Substitutions in a nanobody against a response regulator receiver domain

The target is a response regulator receiver domain-containing protein from Flavobacteriaceae.

Target sequence: MSDKRKIKILFIDDDKATNFLNKHLAKGYGDIESIYLKHSGFEAMEFLENCCNNCENIPNLIFLDINMPAMNGWEFLEEFYNLDEKVVNQIKVIILSSSDDPGDIKRFESNDRLLDFIRKPLNAQTLGSVIQKI

Starting nanobody, numbered sequentially rather than by an antibody scheme: EVQLVESGGGLVQPGRSLTLSCAASGFTVSRYLMGWYRQAPGKQRELVAAIYRGRIYYADSVKGRFTISRDNAKNSIYLQMNSLRPEDTALYYCAAMDSSSEEFDYWGQGTQVTVSS

Predicted starting complex, target first:
């Protein structure tokens, strides 16, 4: 009998090279079943809406870049929380930020549904720590 | 025209060190994800190390032994390979991906590294 946890990760970052590296970093962990990459908030919302509608491929863990053009990470979260509550409650969200903007830190601290706030770039040690929390 | 030219390969004994170089032209290495791939005979290419802006990646098999670096003035990247093992024997390729691409678009010709007694 296998007790392996199956982790499905969604990385949301407009920088495709960053997503590529995040994917390769995550591949080093045997607990990870699937890795999805989306390059905008709109693209990620479309993916998640399809997951909700089809009841498949729902990620357990989202790494969300705040600083994205068109729809930033905070705007994405507003739309994300409007999805089916049963689905949203299964998903842990981690904020990735390139800055120490006090406003972003305060927004993170006021949202008890977010798992963590991590300064970019994501590294193996930090990713491993997050995976252990799931 | 975009070109990547590797150099520094050779035959070395186990436990020794070697530095590979990759000189780029036609683009600026600081703006691209730059990587080193290797391919042993009969095996698929594998990403060994990569550098992108302030971030570095290493495959588990080389972590702690290999170091990737970038010299923006020379528009080049390097792979310092320490504590070489026979299983590091491969053709080593320099590759580049711009931030808007989902794959490596540019590849060098490769430089052979052979680790043998």

All structures and effects on binding here come from a predictive model, not from measurement.

The first design combines R31S in the nanobody's CDR1 with R55F in CDR2. R31 has no steady contact, while R55 hydrogen-bonds to target N22 and the T18 and L122 backbones and lies against L21 and P121. The calculation favors the pair, making this the reference, the design that others build on. S31 stays free, and F55 rests on target L21, N22 and P121. A ring may suit this partly nonpolar patch, though neither substitution is tested alone.

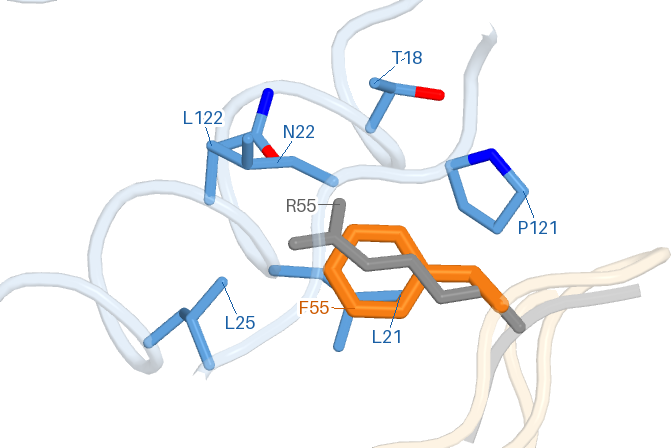
R55F, with the old side chain gray, the new one orange and target residues including L21, N22 and P121 blue. Each close-up shows one of several predicted models, with close polar atoms joined by dashes; the discussion ignores those that don't recur across predictions.

Next come Y52V, F55S and S101D. In CDR2, Y52 hydrogen-bonds to target D15 and contacts A17 and L21, while F55 covers L21, N22 and P121. S101 in CDR3 grazes target K16 and A17. The modelled interface deteriorates. All the new side chains make only glancing contact, and the lost CDR2 packing probably outweighs gains elsewhere, including a hydrogen bond from binder E102 to target H39.

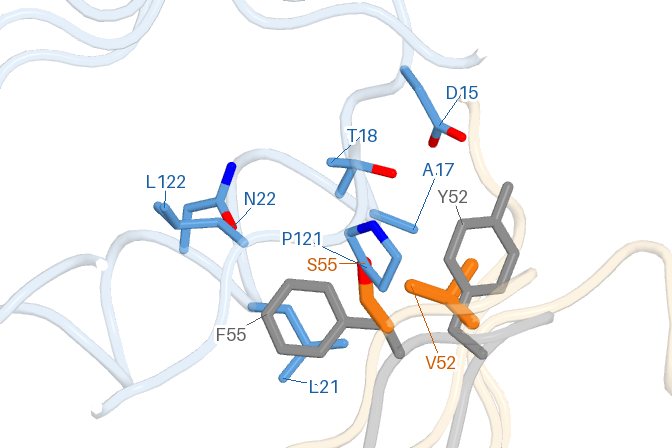
Y52V and F55S beside target D15, A17, L21 and P121.

Y57L and E102D change a CDR2 tyrosine lying on target H24 and L25 and a CDR3 glutamate lying on target K16 and H39. Together they are expected to hurt. L57 keeps the same partners, but D102 only brushes target K16 and F20. Aspartate retains the charge and is one methylene shorter, so reach may matter.

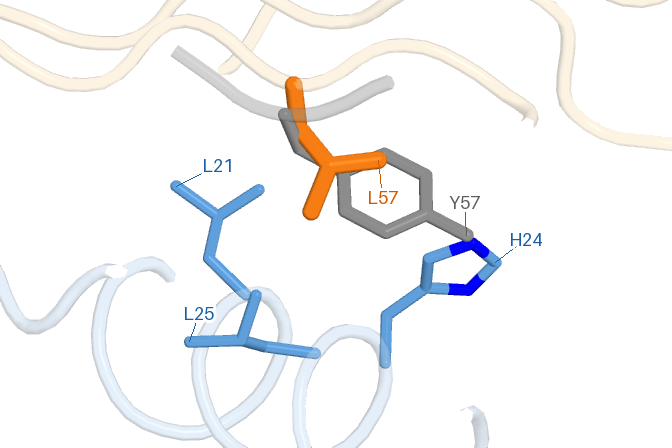
Y57L with target L21, H24 and L25.

L33I and Y52S alter the CDR1 leucine seated on the target's helical A17, F20 and L21, and the tyrosine bonded to target D15. This design is strongly disfavored. The model cannot place the nanobody reliably, so there are no new contacts to interpret. Losing the ring while changing the branching at position 33 could disrupt their shared packing.

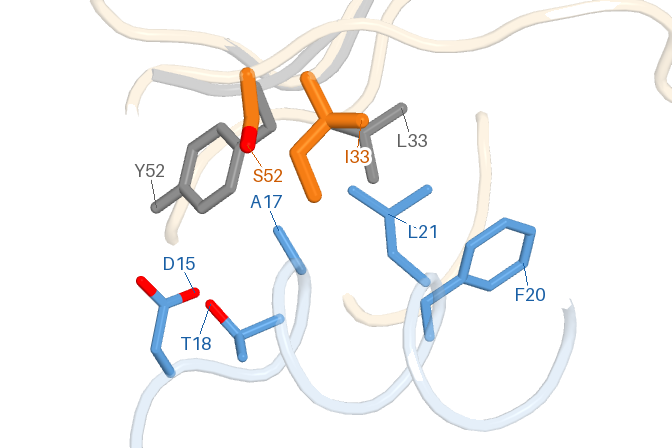
L33I and Y52S laid onto the reference pose, near target D15, A17, F20 and L21.

Another design carries L33F, Y52I and S99R. L33 and Y52 share target A17 and L21, and S99 in CDR3 makes a backbone-to-backbone hydrogen bond with target K16. The combination is predicted to destabilize the complex greatly. No dependable arrangement emerges, leaving crowding by the larger F33 as only a guess.

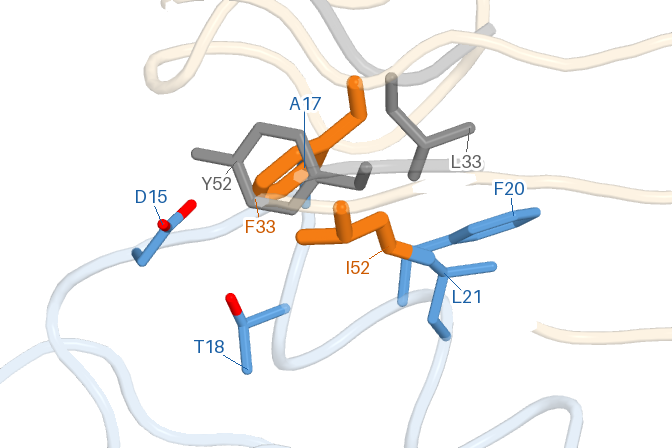
L33F and Y52I with target D15, A17, F20 and L21.

Y52F removes the hydroxyl from the tyrosine bonded to target D15, and S99D replaces the serine bonded to the target's K16 backbone. The result is computed to be unfavorable. F52 still meets target D15 and A17 but without the hydrogen bond, D99 only skims K16, and binder F55 loses target N22. Either missing hydrogen bond could contribute.

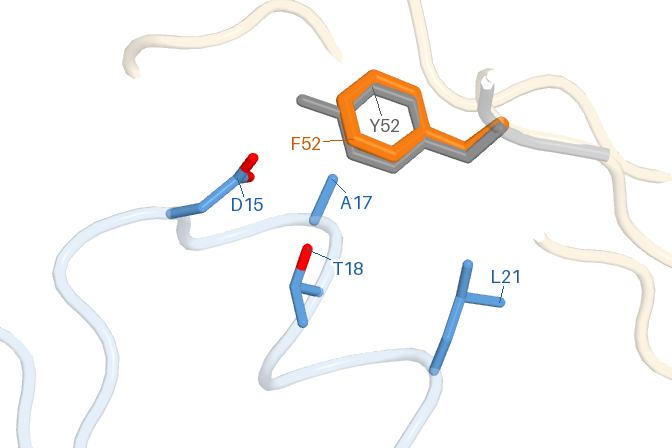
Y52F next to target D15, A17, T18 and L21.

Y52Q, F55E and S100E put polar side chains in place of the rings flanking target L21 and a serine that grazes target K16. The calculation disfavors them. E55 hydrogen-bonds to target T18 and retains P121, but Q52 and E100 make only faint contact, and binder S99 loses its backbone bond. The new hydrogen bond apparently cannot repay the lost packing.

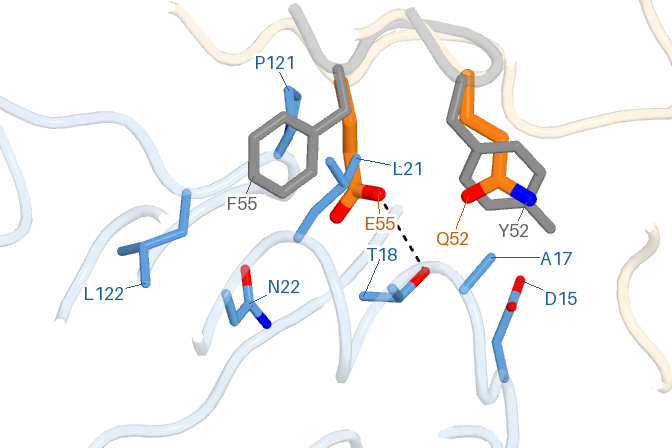
Y52Q and F55E among target D15, T18, L21 and P121.

In CDR3, S99Y and E102N replace the serine bonded to target K16 and the glutamate resting on K16 and H39. The pair is predicted to destabilize the complex. Both new residues touch the target only lightly, and the backbone bond disappears. Removing a negative charge beside the target's lysine may add to the cost.

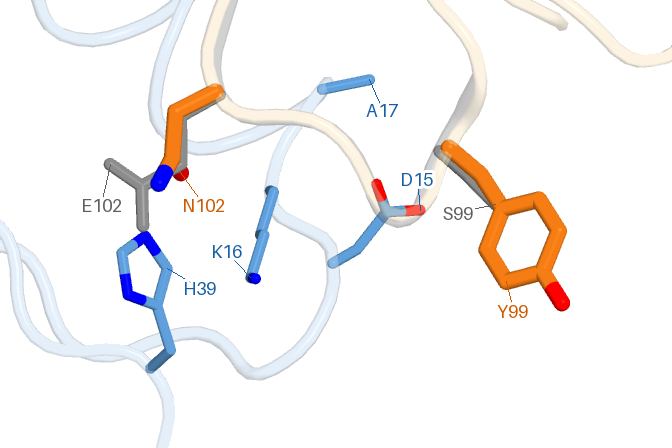
S99Y and E102N with target D15, K16, A17 and H39.

R53G removes a CDR2 arginine with no steady contact in the reference, and M97W enlarges a CDR3 residue lying on target A17 and F20. The modelled interface improves, and this becomes the reference. G53 stays out of contact, while W97 adds target K16. Binder S99 loses its backbone bond, and E102 leaves target H39. The broad indole may compensate, or glycine may let CDR2 settle differently.

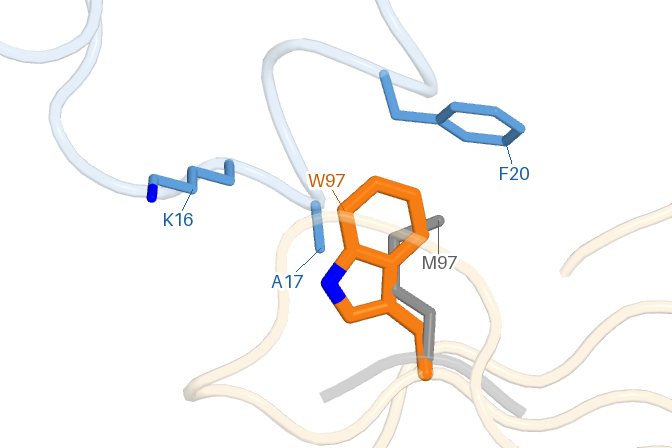
M97W against target K16, A17 and F20.

E102L and F104L place leucines where E102 now forms a salt bridge with target K16 and where F104, also in CDR3, meets target F20. They are expected to hurt badly. The binding position becomes uncertain, so lost charge pairing and lost aromatic contact are plausible causes that the structure cannot confirm.

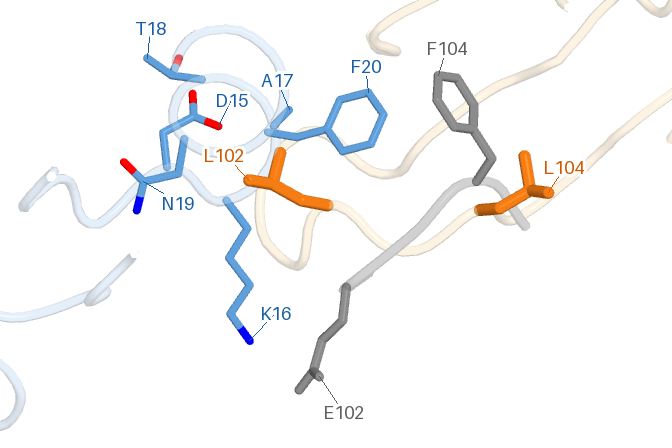
E102L and F104L overlaid on the reference pose, near target K16, A17 and F20.

The next design makes L33F, F55M and S101R. L33 sits on target A17, F20 and L21, F55 spans target L21, N22, L25 and P121, and S101 brushes target K16. This is computed to be very unfavorable. No trustworthy contacts are available to explain it. Both designs containing L33F fare very poorly, which casts suspicion on that substitution without isolating it.

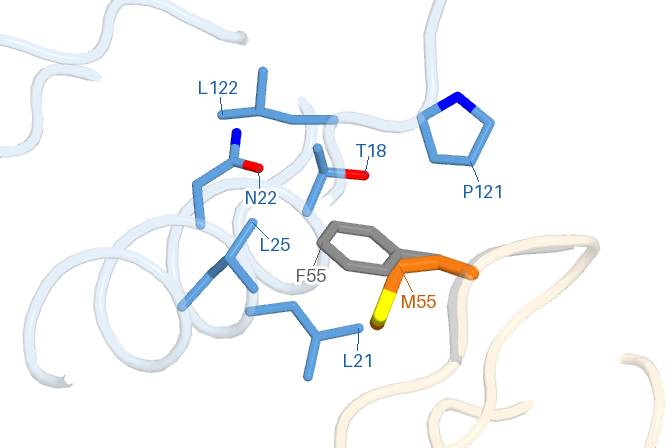
F55M laid onto the reference pose, with target L21, N22, L25 and P121.

G54D, W97M and D98S change a CDR2 glycine grazing target P121, the tryptophan on target K16, A17 and F20, and a CDR3 aspartate without a steady partner. The set is predicted to stabilize the complex and becomes the reference. D54 now rests on target P121, M97 holds A17 and F20, and S98 stays free. Binder E102 regains target H39, while framework L47 loses target F20 and Y52 loses target L21. The added proline contact or a change in CDR3 shape may help, and tryptophan is evidently dispensable here.

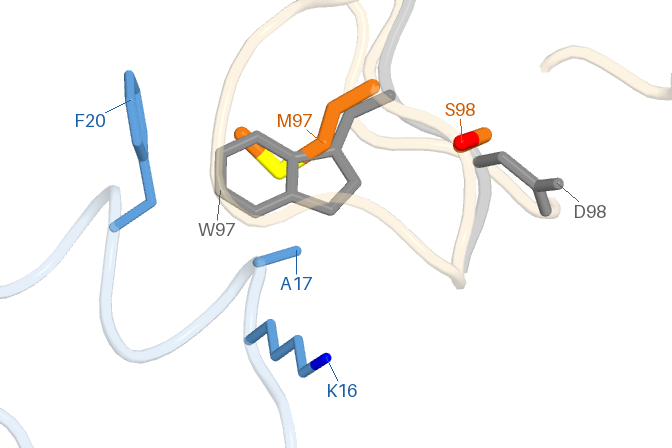
W97M and D98S near target K16, A17 and F20.

F55R and F104R put arginines in place of the ring now covering target T18, L21, N22, L25 and P121 and the ring on target F20. The modelled interface deteriorates sharply, with no reliable placement. Since the starting design accommodates R55, a charge beside the target's F20 seems the likelier problem.

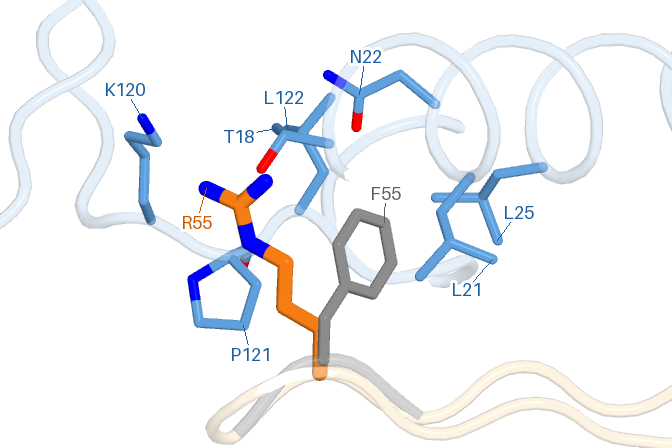
F55R overlaid on the reference pose, with target T18, L21, N22 and P121.

L33M, Y52M and F55H replace the leucine on target A17, F20 and L21, the tyrosine on target D15 and A17, and the ring between target L21 and P121. The calculation strongly disfavors this design. M33 keeps its partners, but M52 retains only target A17, and H55 trades its packing for a hydrogen bond to target T18. Binder D54 and M97 also lose contacts. These losses probably overwhelm the gains at binder Y57, which include a hydrogen bond to target H24.

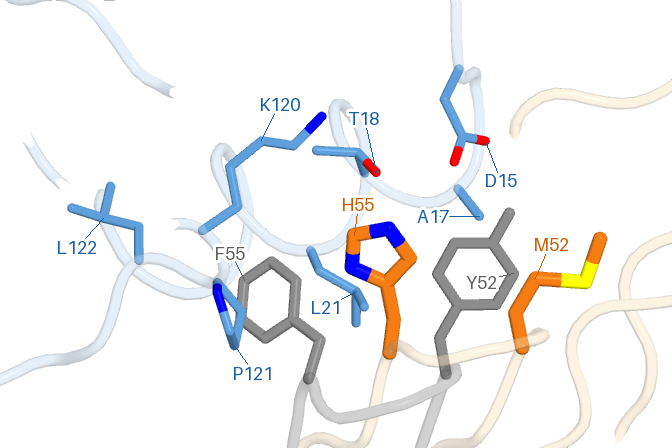
Y52M and F55H beside target D15, A17, T18, L21 and P121.

F55R, Y57L and E102D alter that same ring, the tyrosine on target H24 and L25, and the glutamate on target K16 and H39. The combination is expected to hurt. R55 keeps target L21 and P121 and hydrogen-bonds to N22 and the L122 backbone. L57 shifts to target L21 and H24, D102 keeps only H39, and binder D54 leaves P121. Reduced coverage of the target's T18, L25 and K16 may be responsible.

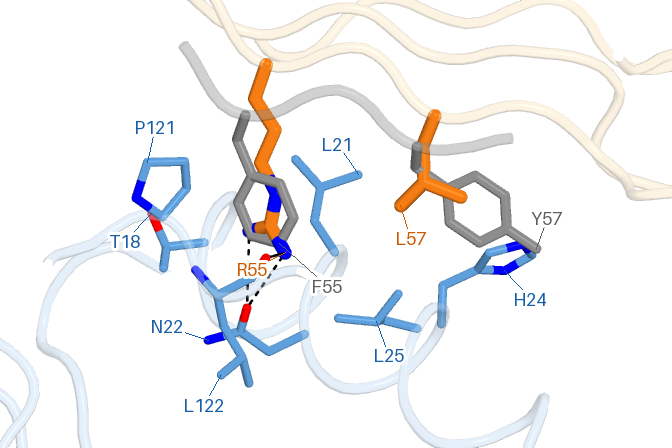
F55R and Y57L with target L21, N22, H24, L25 and L122.

L33I and Y52Q again change the leucine on the target's helix and the tyrosine bonded to its D15. A large destabilization is predicted, and the nanobody's position is too uncertain to give contacts. The result echoes L33I with Y52S, suggesting that isoleucine, loss of the tyrosine, or both are poorly tolerated.

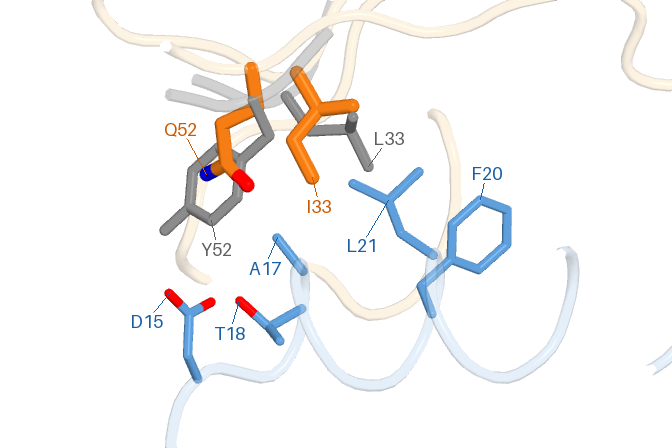
L33I and Y52Q near target D15, A17, F20 and L21.

L33Y, Y52F and D54E enlarge the residue on target A17, F20 and L21, remove the hydroxyl near target D15, and lengthen the acid on target P121. This design is computed to be highly unfavorable and yields no credible pose. An earlier design with Y52F keeps its pose, so bulk at position 33 is a reasonable suspect, though the other substitutions differ too.

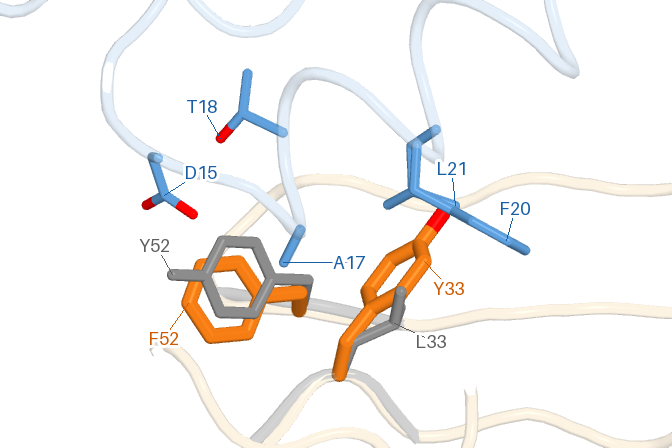
L33Y and Y52F laid onto the reference pose, beside target D15, A17, F20 and L21.

F55R and E102D replace the ring between target L21 and P121 and the glutamate on target K16 and H39, this time leaving binder Y57 intact. The modelled interface deteriorates. R55 again hydrogen-bonds to target N22 and the L122 backbone, while D102 keeps only K16. Binder D54 loses target P121, and Y57 loses target L25. Polar bonds again seem a poor exchange for broad packing, although the shorter acid may share the blame.

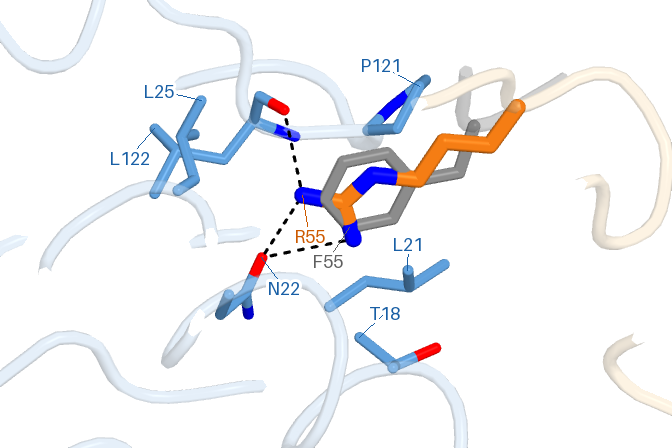
F55R among target T18, L21, N22, L25, P121 and L122.

The best design overall is the reference established by G54D, W97M and D98S. It differs from the start by R31S, R53G, G54D, R55F and D98S, is strongly favored over it by the calculation, and has a confidently modelled interface.

Final sequence: EVQLVESGGGLVQPGRSLTLSCAASGFTVSSYLMGWYRQAPGKQRELVAAIYGDFIYYADSVKGRFTISRDNAKNSIYLQMNSLRPEDTALYYCAAMSSSSEEFDYWGQGTQVTVSS

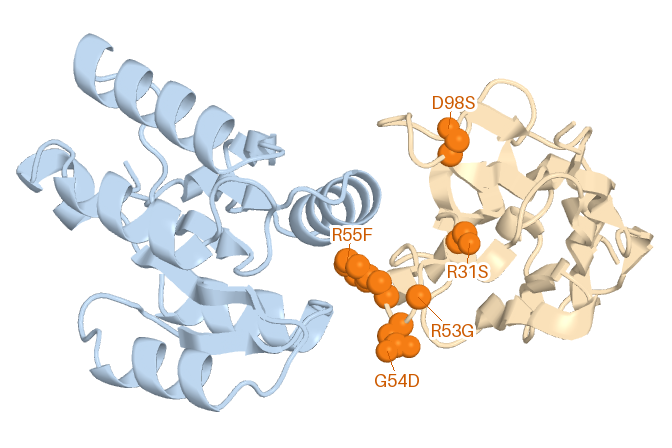
The final complex, with the target pale blue, the nanobody pale orange and side chains that differ from the start as orange spheres.

For this target, the predictions favor nonpolar cover over the helical A17, F20 and L21, supplied by binder L33, M97 and F104. They also favor aromatic rings in CDR2: Y52 to hydrogen-bond with target D15, F55 to span the helix and the target's P121 loop, and Y57 to lie on target H24 and L25. At the edges, binder L47 meets target H24, D54 meets target P121, and a full-length glutamate at 102 reaches both K16 and H39 of the target.

The combinations to avoid are those that replace L33 or F104, which all fare far worse in the calculation, along with those that remove Y52, shorten or neutralize E102, or swap F55 for a small, polar or charged residue. Every design changes several residues at once, so these preferences are inferred from recurring patterns, and no single substitution is shown to be responsible.